Antibody Fv variants against a Mesorhizobium DUF982 domain-containing protein

Target, the DUF982 domain-containing protein (possibly a single domain of it): MELHWFSPVVPVRTEKVGITLGVSNVETAAEELMKWPERGPKWNKAVQLCIDCFEDRASPQDVQKAFEEAAKEQGMLRSL

Starting Fv: VH: QITLKESGPTLVKPTQTLTLTCTVSGFSVRFYGVHWIRQPPGKALEWLGVIFPGGLLRYNAAFMSRLTITKDNSKNQVVLTMNNMDPVDTATYYCARIKKHRLAFAYWGQGTLVTVSS VL: DIQMTQSPSSLSASVGDRVTITCKASQDIYKYLAWYQQKPGKAPKLLIYDASKLQTGVPDRFSGSGYGTDFTFTISSLQPEDIATYFCQQSYTTERTFGQGTKLEIK

Predicted structure:
Amino acid sequence: MELHWFSPVVPVRTEKVGITLGVSNVETAAEELMKWPERGPKWNKAVQLCIDCFEDRASPQDVQKAFEEAAKEQGMLRSL
Amino acid sequence: QITLKESGPTLVKPTQTLTLTCTVSGFSVRFYGVHWIRQPPGKALEWLGVIFPGGLLRYNAAFMSRLTITKDNSKNQVVLTMNNMDPVDTATYYCARIKKHRLAFAYWGQGTLVTVSS
Amino acid sequence: DIQMTQSPSSLSASVGDRVTITCKASQDIYKYLAWYQQKPGKAPKLLIYDASKLQTGVPDRFSGSGYGTDFTFTISSLQPEDIATYFCQQSYTTERTFGQGTKLEIK
């Protein structure tokens, strides 16, 4: 089964201090979104785009952009 | 070979909670959404909800107050829970998966008839 | 939600006849329509997806057409094994909706 890959990765904080996760696919982005407590507008958009991507109505790159915005909203985004 | 199979009780009393399990093979529920759909005898199919990769959920608005879908990736199982069953909820319940890269349901379980009566 | 209306609700035809079933969506669903065959006691079987594309293993006597709100399903030459209920489904939204079905019988 091939994942819905995107590049470059979106680097995010994890629950483990000092560990950065380079998110490179929609499936992992969905898993991370479901861990986050702040579920504002960017989070909701990212979730919908993940669903749209799983149903081939959106590209992995659409998710990448929305996921990065959700990470910023959440304070989870790290710098490359 | 992609397969889905529904299991659980076939008779439920009014007000009780229905729990059905969909066990899948030939694909992973980690990477594909699994949908629940029901069909009352002699009536149209009704879409109930879906659980996607990562645990993302969507429910039919008409059922969302009493419907819960969960999954266990390691067991390749998806569970439907529906509270407060009523005789009008008597139906054959199916789990289904989309055709790869499409939106139509190419893979269905055999279905299980759940009868709700006193 | 998007309502799907099929016509007719039942149909009787002879072997070899051309059979046509229609499906109307309450709003634009573009090409995102599927057709299913269901025999008594069995799960639905996908025949047509994306309005006009034939599912693998489905005989080419089955076809579909349409775009937007009006869709047509055709069996070019009815066979005895085609006794079933046929129904459409919009797949434009995550919350799928189904037509009420057309029961097809052989004279």

Heavy- and light-chain residues carry the prefixes H: and L:, and target residues have none. Numbering is sequential along each chain. All structures and binding outcomes here come from calculation, not measurement.

The site is mostly helical. It combines a nonpolar patch (A30, M34, V47, C50, I51, F54) with polar and largely acidic neighbors (E27, T28, E31, Q48, E55), while loops supply E2, L3, D56 and R57. In the starting design, H:F52, H:P53 and H:L56 of CDR-H2 cover the patch, and H:R58 hydrogen-bonds to Q48. E55 meets H:L103, L:T94 and L:R96, H:H101 hydrogen-bonds to D56, and CDR-H1 rests against the target's N-terminus. This design is the first lead, and each mutant is made from and compared with the current lead.

1. H:R30→G, H:G55→S and H:R102→H are together predicted to be tolerated, and the current lead stays. H:R30 only grazes E31, and the glycine that replaces it grazes E27. Old and new residues alike make marginal contact with M34 at H:55 and with D56 at H:102. Little is lost or gained, which fits the peripheral place of these residues in this pose.

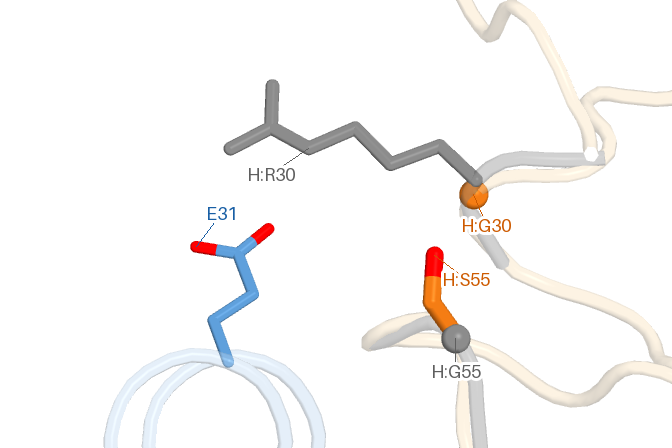
H:R30→G and H:G55→S near E31, with old side chains in gray, new ones in orange and target residues in blue. Throughout, dashed lines are the polar contacts of just the one model drawn; a bond that most other predictions lack is treated as absent in the text.

2. H:F31→D with H:F52→Y is expected to reduce affinity sharply. In the current lead, H:F31 lies against M1 and L3, and H:F52 against I51, F54 and E55. The mutant has no reliable modelled pose, so its contacts are unknown. A carboxylate is a poor partner for nonpolar side chains, and an added hydroxyl may be hard to bury at H:52, but the two effects cannot be separated.

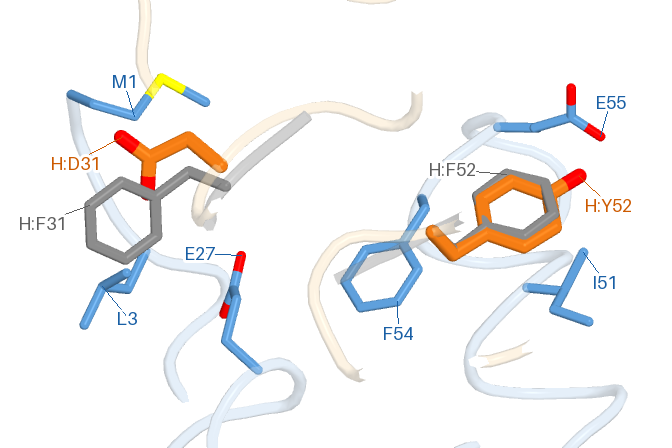
H:F52→Y and H:F31→D, laid onto the current lead's pose, with M1, L3, I51, F54 and E55.

3. H:P53→Y, H:R58→G and L:R96→G are strongly disfavored by the calculation. They remove the proline that sits on F54, the arginine that bonds to Q48 and leans on I51, and the CDR-L3 salt bridge to E55. The Fv can no longer be placed with confidence. Glycine cannot reproduce either arginine's interactions, and tyrosine needs much more room than proline, so any of the three could contribute.

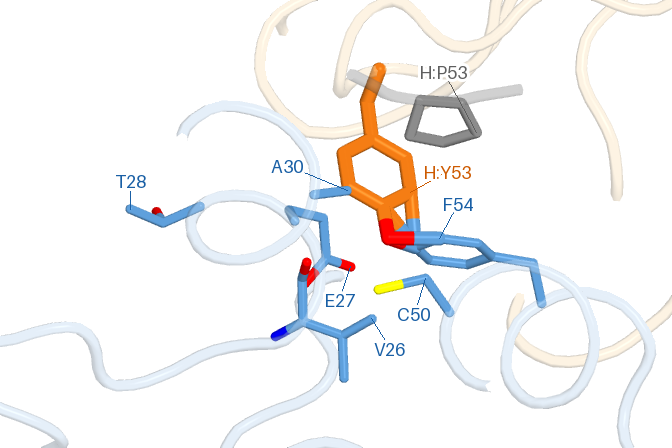
H:P53→Y with E27, A30, C50 and F54.

4. With H:L56→I and L:Y92→R, predicted affinity is higher, and this mutant becomes the current lead. H:I56 keeps leucine's contacts with A30, M34, V47 and I51 and also reaches C50, suggesting that its branching suits the nonpolar patch. L:R92 in CDR-L3, like the tyrosine before it, only brushes R57, though its charge may complement the acidic site as a whole. The hydrogen bond from H:H101 to D56 is lost. Neither change can take the credit alone.

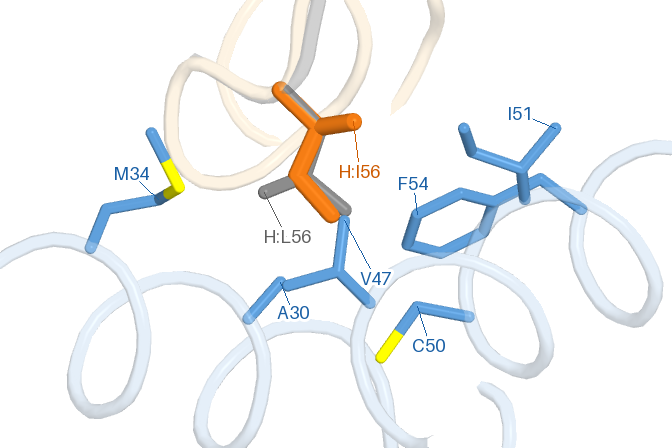
H:L56→I among A30, M34, V47, C50, I51 and F54.

5. H:G54→A with H:I56→L leaves predicted affinity about the same, and neither is carried forward. H:G54 lies at the edge of contact with A30, E31 and M34, and the added methyl settles against A30 and E31. Leucine gives up C50. Elsewhere, H:H35 gains a hydrogen bond to E55, L:T94 trades its bond to E55 for one to Q48, and H:L103 meets R57. Small gains and losses may be cancelling.

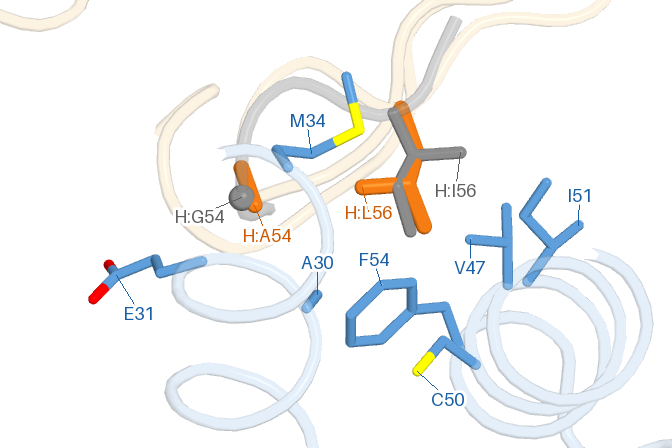
H:I56→L and H:G54→A with A30, E31, M34, V47, C50 and I51.

6. H:G54→V with H:H101→K is predicted to be highly damaging. Valine presses on A30 and E31, which glycine scarcely reaches, and H:K101 forms a salt bridge with E2 in place of histidine's faint contact with D56. Further contacts appear at I51, E55 and R57, but H:I56 loses A30 and C50, and H:F31 loses L3. One reading is that a branched side chain at H:54 lifts CDR-H2 from the nonpolar patch, at a cost the new contacts do not repay.

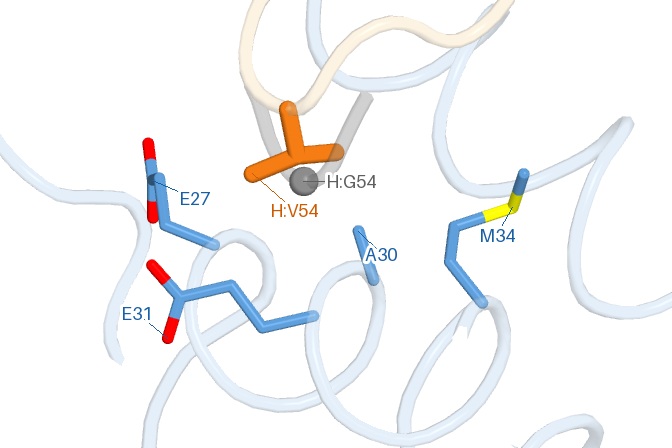
H:G54→V with E27, A30, E31 and M34.

7. Predicted affinity is much lower with H:F52→T and H:G55→M. Threonine keeps the contact with F54 but not those with I51 and E55, plausibly because it is too short to span them as the ring does. Methionine, like glycine, hardly engages M34. Although H:L103 and L:T94 gain some packing, L:T94 loses its hydrogen bond to E55, and L:R96 comes close to the similarly charged R57. Both the missing ring and the added bulk at H:55 may matter.

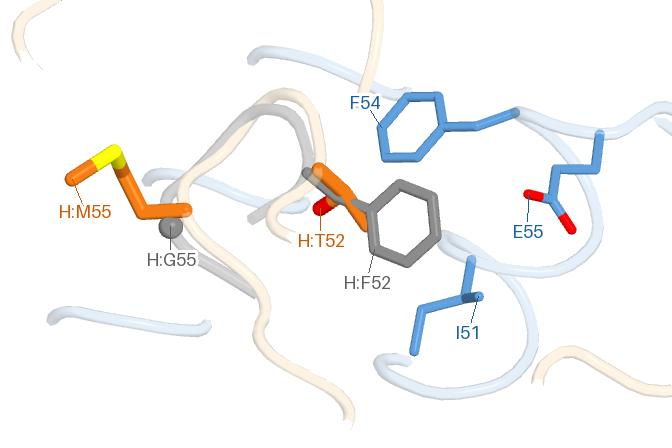
H:F52→T and H:G55→M with I51, F54 and E55.

8. The calculation heavily disfavors H:P53→N with L:R96→S. In the current lead, the proline rests on F54 and the arginine pairs with E55, but no dependable pose emerges for the mutant. Asparagine is more polar and flexible than proline, and serine cannot form a salt bridge. As in mutant 3, these positions change together, so their separate importance is unresolved.

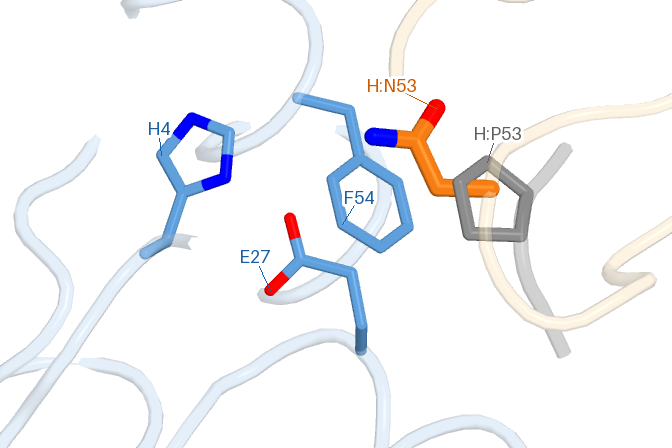
H:P53→N with the target's H4, E27 and F54.

9. H:G54→N with H:L103→R is expected to reduce affinity greatly. The first adds a side chain beside A30, E31 and M34, and the second replaces the CDR-H3 leucine that lies against E55. The resulting complex is too uncertain for its contacts to be read. Crowding at H:54 would agree with mutant 6, though this pair alone cannot exclude an effect of the arginine.

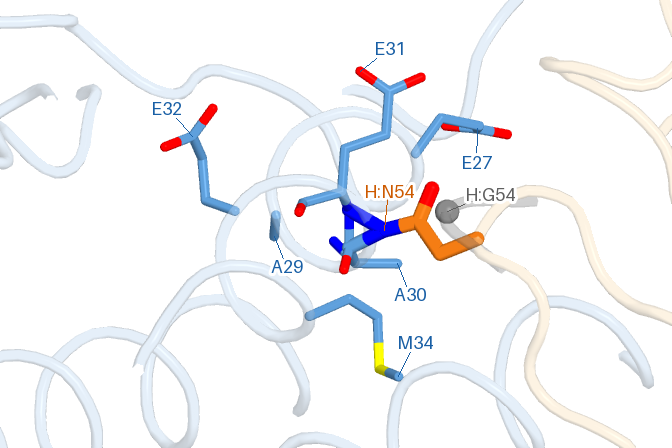
H:G54→N with E27, A30, E31 and M34.

10. H:R30→Y with H:F31→V is predicted to be advantageous, and both CDR-H1 changes enter the current lead. H:R30, which in the outgoing lead forms a salt bridge with E31, gives way to a ring lying against L3 and E27. The smaller H:V31 keeps M1 but releases L3, so the nonpolar contact with L3 passes to its neighbor. H:K100 also gains a salt bridge with E2. The benefit may come from this rearrangement around the N-terminus as a whole.

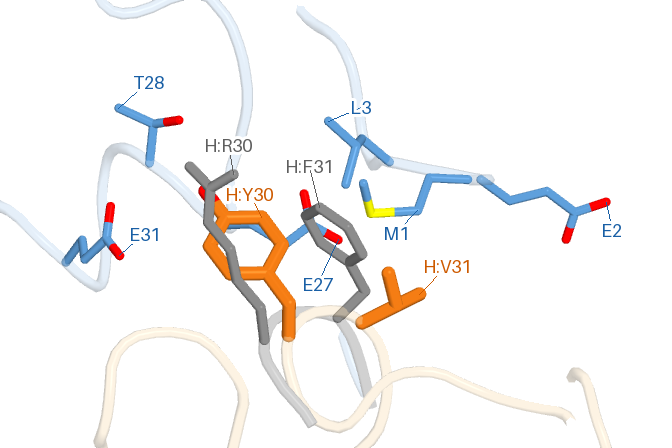
H:R30→Y and H:F31→V with M1, E2, L3, E27 and E31.

11. With H:F52→I and L:T94→R, predicted affinity falls steeply. The changes remove the ring that covers I51, F54 and E55 and the hydroxyl that bonds to E55, and the mutant has no trustworthy pose. Isoleucine is nonpolar but lacks the ring's broad face. Arginine could in principle pair with E55, yet may be too long for this spot, with L:R96 and R57 already supplying positive charge nearby.

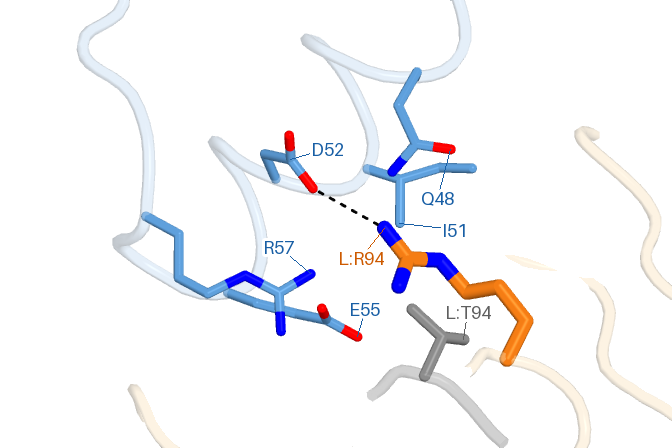
L:T94→R with Q48, I51, D52, E55 and R57.

12. H:G54→H with L:R96→H is predicted to be severely damaging. The glycine sits just off E27, A30, E31 and M34, where a ring may not fit. At L:96, histidine is shorter than arginine and mostly neutral, making it an unlikely substitute in the salt bridge to E55. Both explanations rest on the current lead's structure, since the mutant's placement is uncertain.

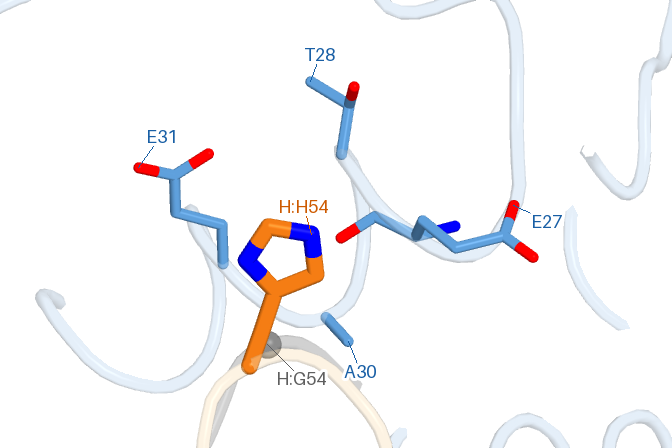
H:G54→H with E27, T28, A30 and E31.

13. H:I56→L with H:L103→R is predicted to be tolerated, and the current lead stands. Here leucine reaches the same residues as isoleucine, including C50. H:R103 exchanges leucine's packing against E55 for a hydrogen bond to its backbone, and also lies against R57, where repulsion may offset the gain. This tolerance points to H:G54→N as the likelier problem in mutant 9, although the backgrounds differ.

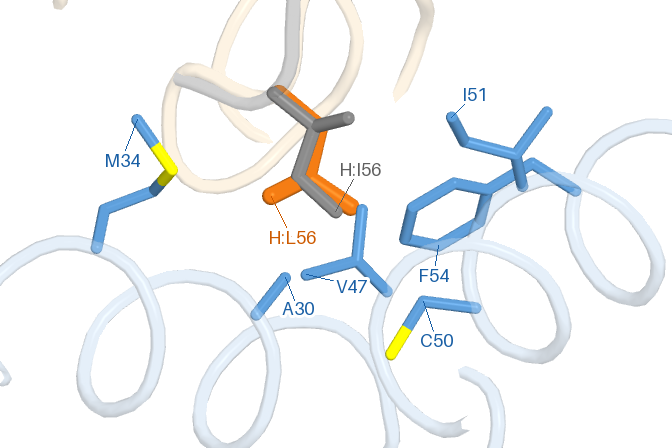
H:I56→L among A30, M34, V47, C50, I51 and F54.

14. H:G55→V with H:I56→L is strongly disfavored by the calculation. Valine, like glycine, only skims M34, and leucine loses C50, while H:Y30 and L:T94 gain hydrogen bonds to E31 and R57 respectively. These contacts do not explain so large a drop. Because H:I56→L is tolerated in mutants 5 and 13, suspicion falls on the valine. The loop may need a backbone shape at H:55 that suits glycine or serine better than larger residues.

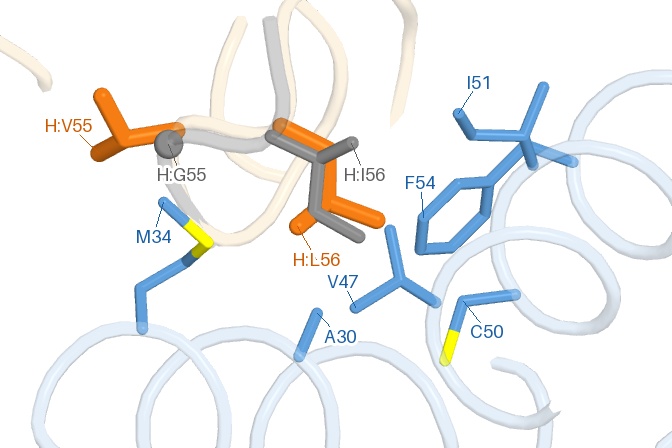
H:I56→L and H:G55→V with A30, M34, V47, C50 and I51.

15. H:Y30→R, H:K100→R and H:R102→I are together expected to enhance affinity, and all three join the current lead. The restored H:R30 gives up tyrosine's contacts with L3 and E27, but hydrogen-bonds to T28 and lies along E31 in a salt bridge, while H:V31 picks up L3. In CDR-H3, H:R100 loses lysine's salt bridge to E2, and H:I102 makes no consistent contact where arginine grazed D56. L:T94 fits more closely against E55, and L:R92 approaches the like-charged R57. The CDR-H1 contacts offer the most visible explanation, but indirect effects from CDR-H3 remain possible.

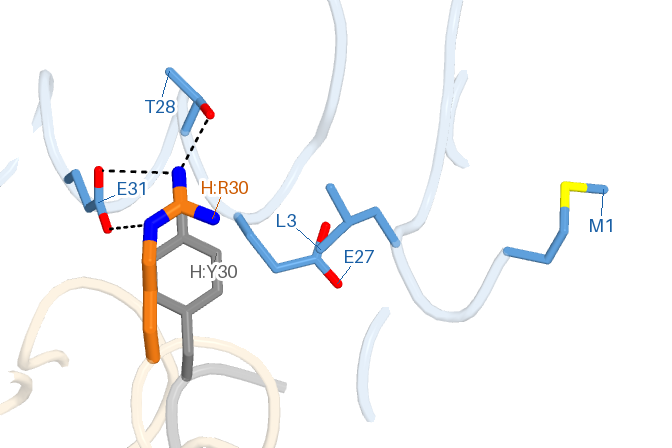
H:Y30→R with L3, E27, T28 and E31.

16. Predicted affinity is lower with H:R30→T and H:P53→G, so neither is kept. Threonine loses arginine's interactions with T28 and E31 and merely brushes E27. Glycine makes no lasting contact where proline rests on E27 and F54, and it may also loosen the loop. Since H:R30→G is tolerated in mutant 1, the proline may be the greater loss, but the arginine is far less engaged in that earlier background.

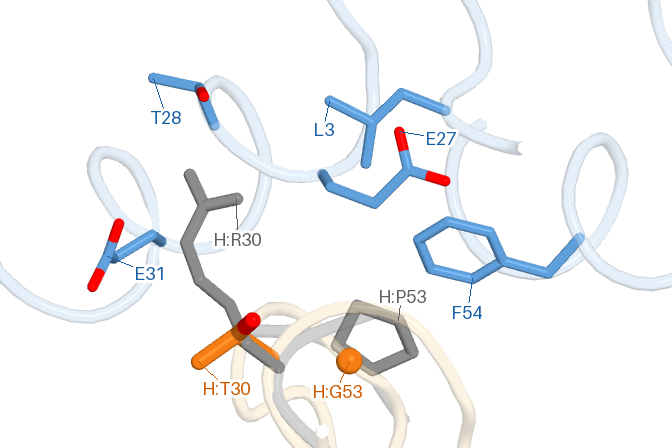
H:R30→T and H:P53→G with E27, T28, E31 and F54.

The best design overall is mutant 15: VH: QITLKESGPTLVKPTQTLTLTCTVSGFSVRVYGVHWIRQPPGKALEWLGVIFPGGILRYNAAFMSRLTITKDNSKNQVVLTMNNMDPVDTATYYCARIKRHILAFAYWGQGTLVTVSS VL: DIQMTQSPSSLSASVGDRVTITCKASQDIYKYLAWYQQKPGKAPKLLIYDASKLQTGVPDRFSGSGYGTDFTFTISSLQPEDIATYFCQQSRTTERTFGQGTKLEIK

It differs from the start by H:F31→V, H:L56→I, H:K100→R, H:R102→I and L:Y92→R, with H:30 back at its original arginine. Its predicted affinity is much higher than that of the starting Fv, and its interface is modelled with confidence.

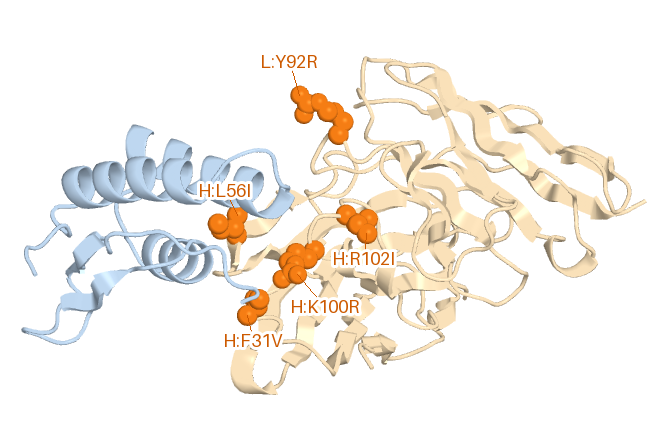
The whole final complex, with the target in pale blue, the Fv in pale orange and side chains that differ from the start as orange spheres.

The predictions favor a binder that lays a close-fitting, nonpolar CDR-H2 on the target's helices. That means phenylalanine at H:52 across I51, F54 and E55, proline at H:53 against E27 and F54, and isoleucine or leucine at H:56 in the patch around M34 and V47. H:54 and H:55 are best kept small: glycine serves at both, with alanine tolerated at H:54 and serine at H:55.

Around this core, the favored design matches the polar rim. E55 takes a salt bridge from L:R96, a hydrogen bond from L:T94 and packing from H:L103, where arginine is also tolerated. H:R58 bonds to Q48, H:H101 to D56 and H:Y32 to E2. Arginine at H:30 engages T28 and E31, beside a compact nonpolar H:V31 on L3.

The predictions argue against larger side chains at H:54 or H:55, and against replacing H:F52, H:P53 or the polar partners of E55, although each of these warnings rests on changes made in combination. An extra salt bridge at the edge does not appear to make up for disturbed packing at the center.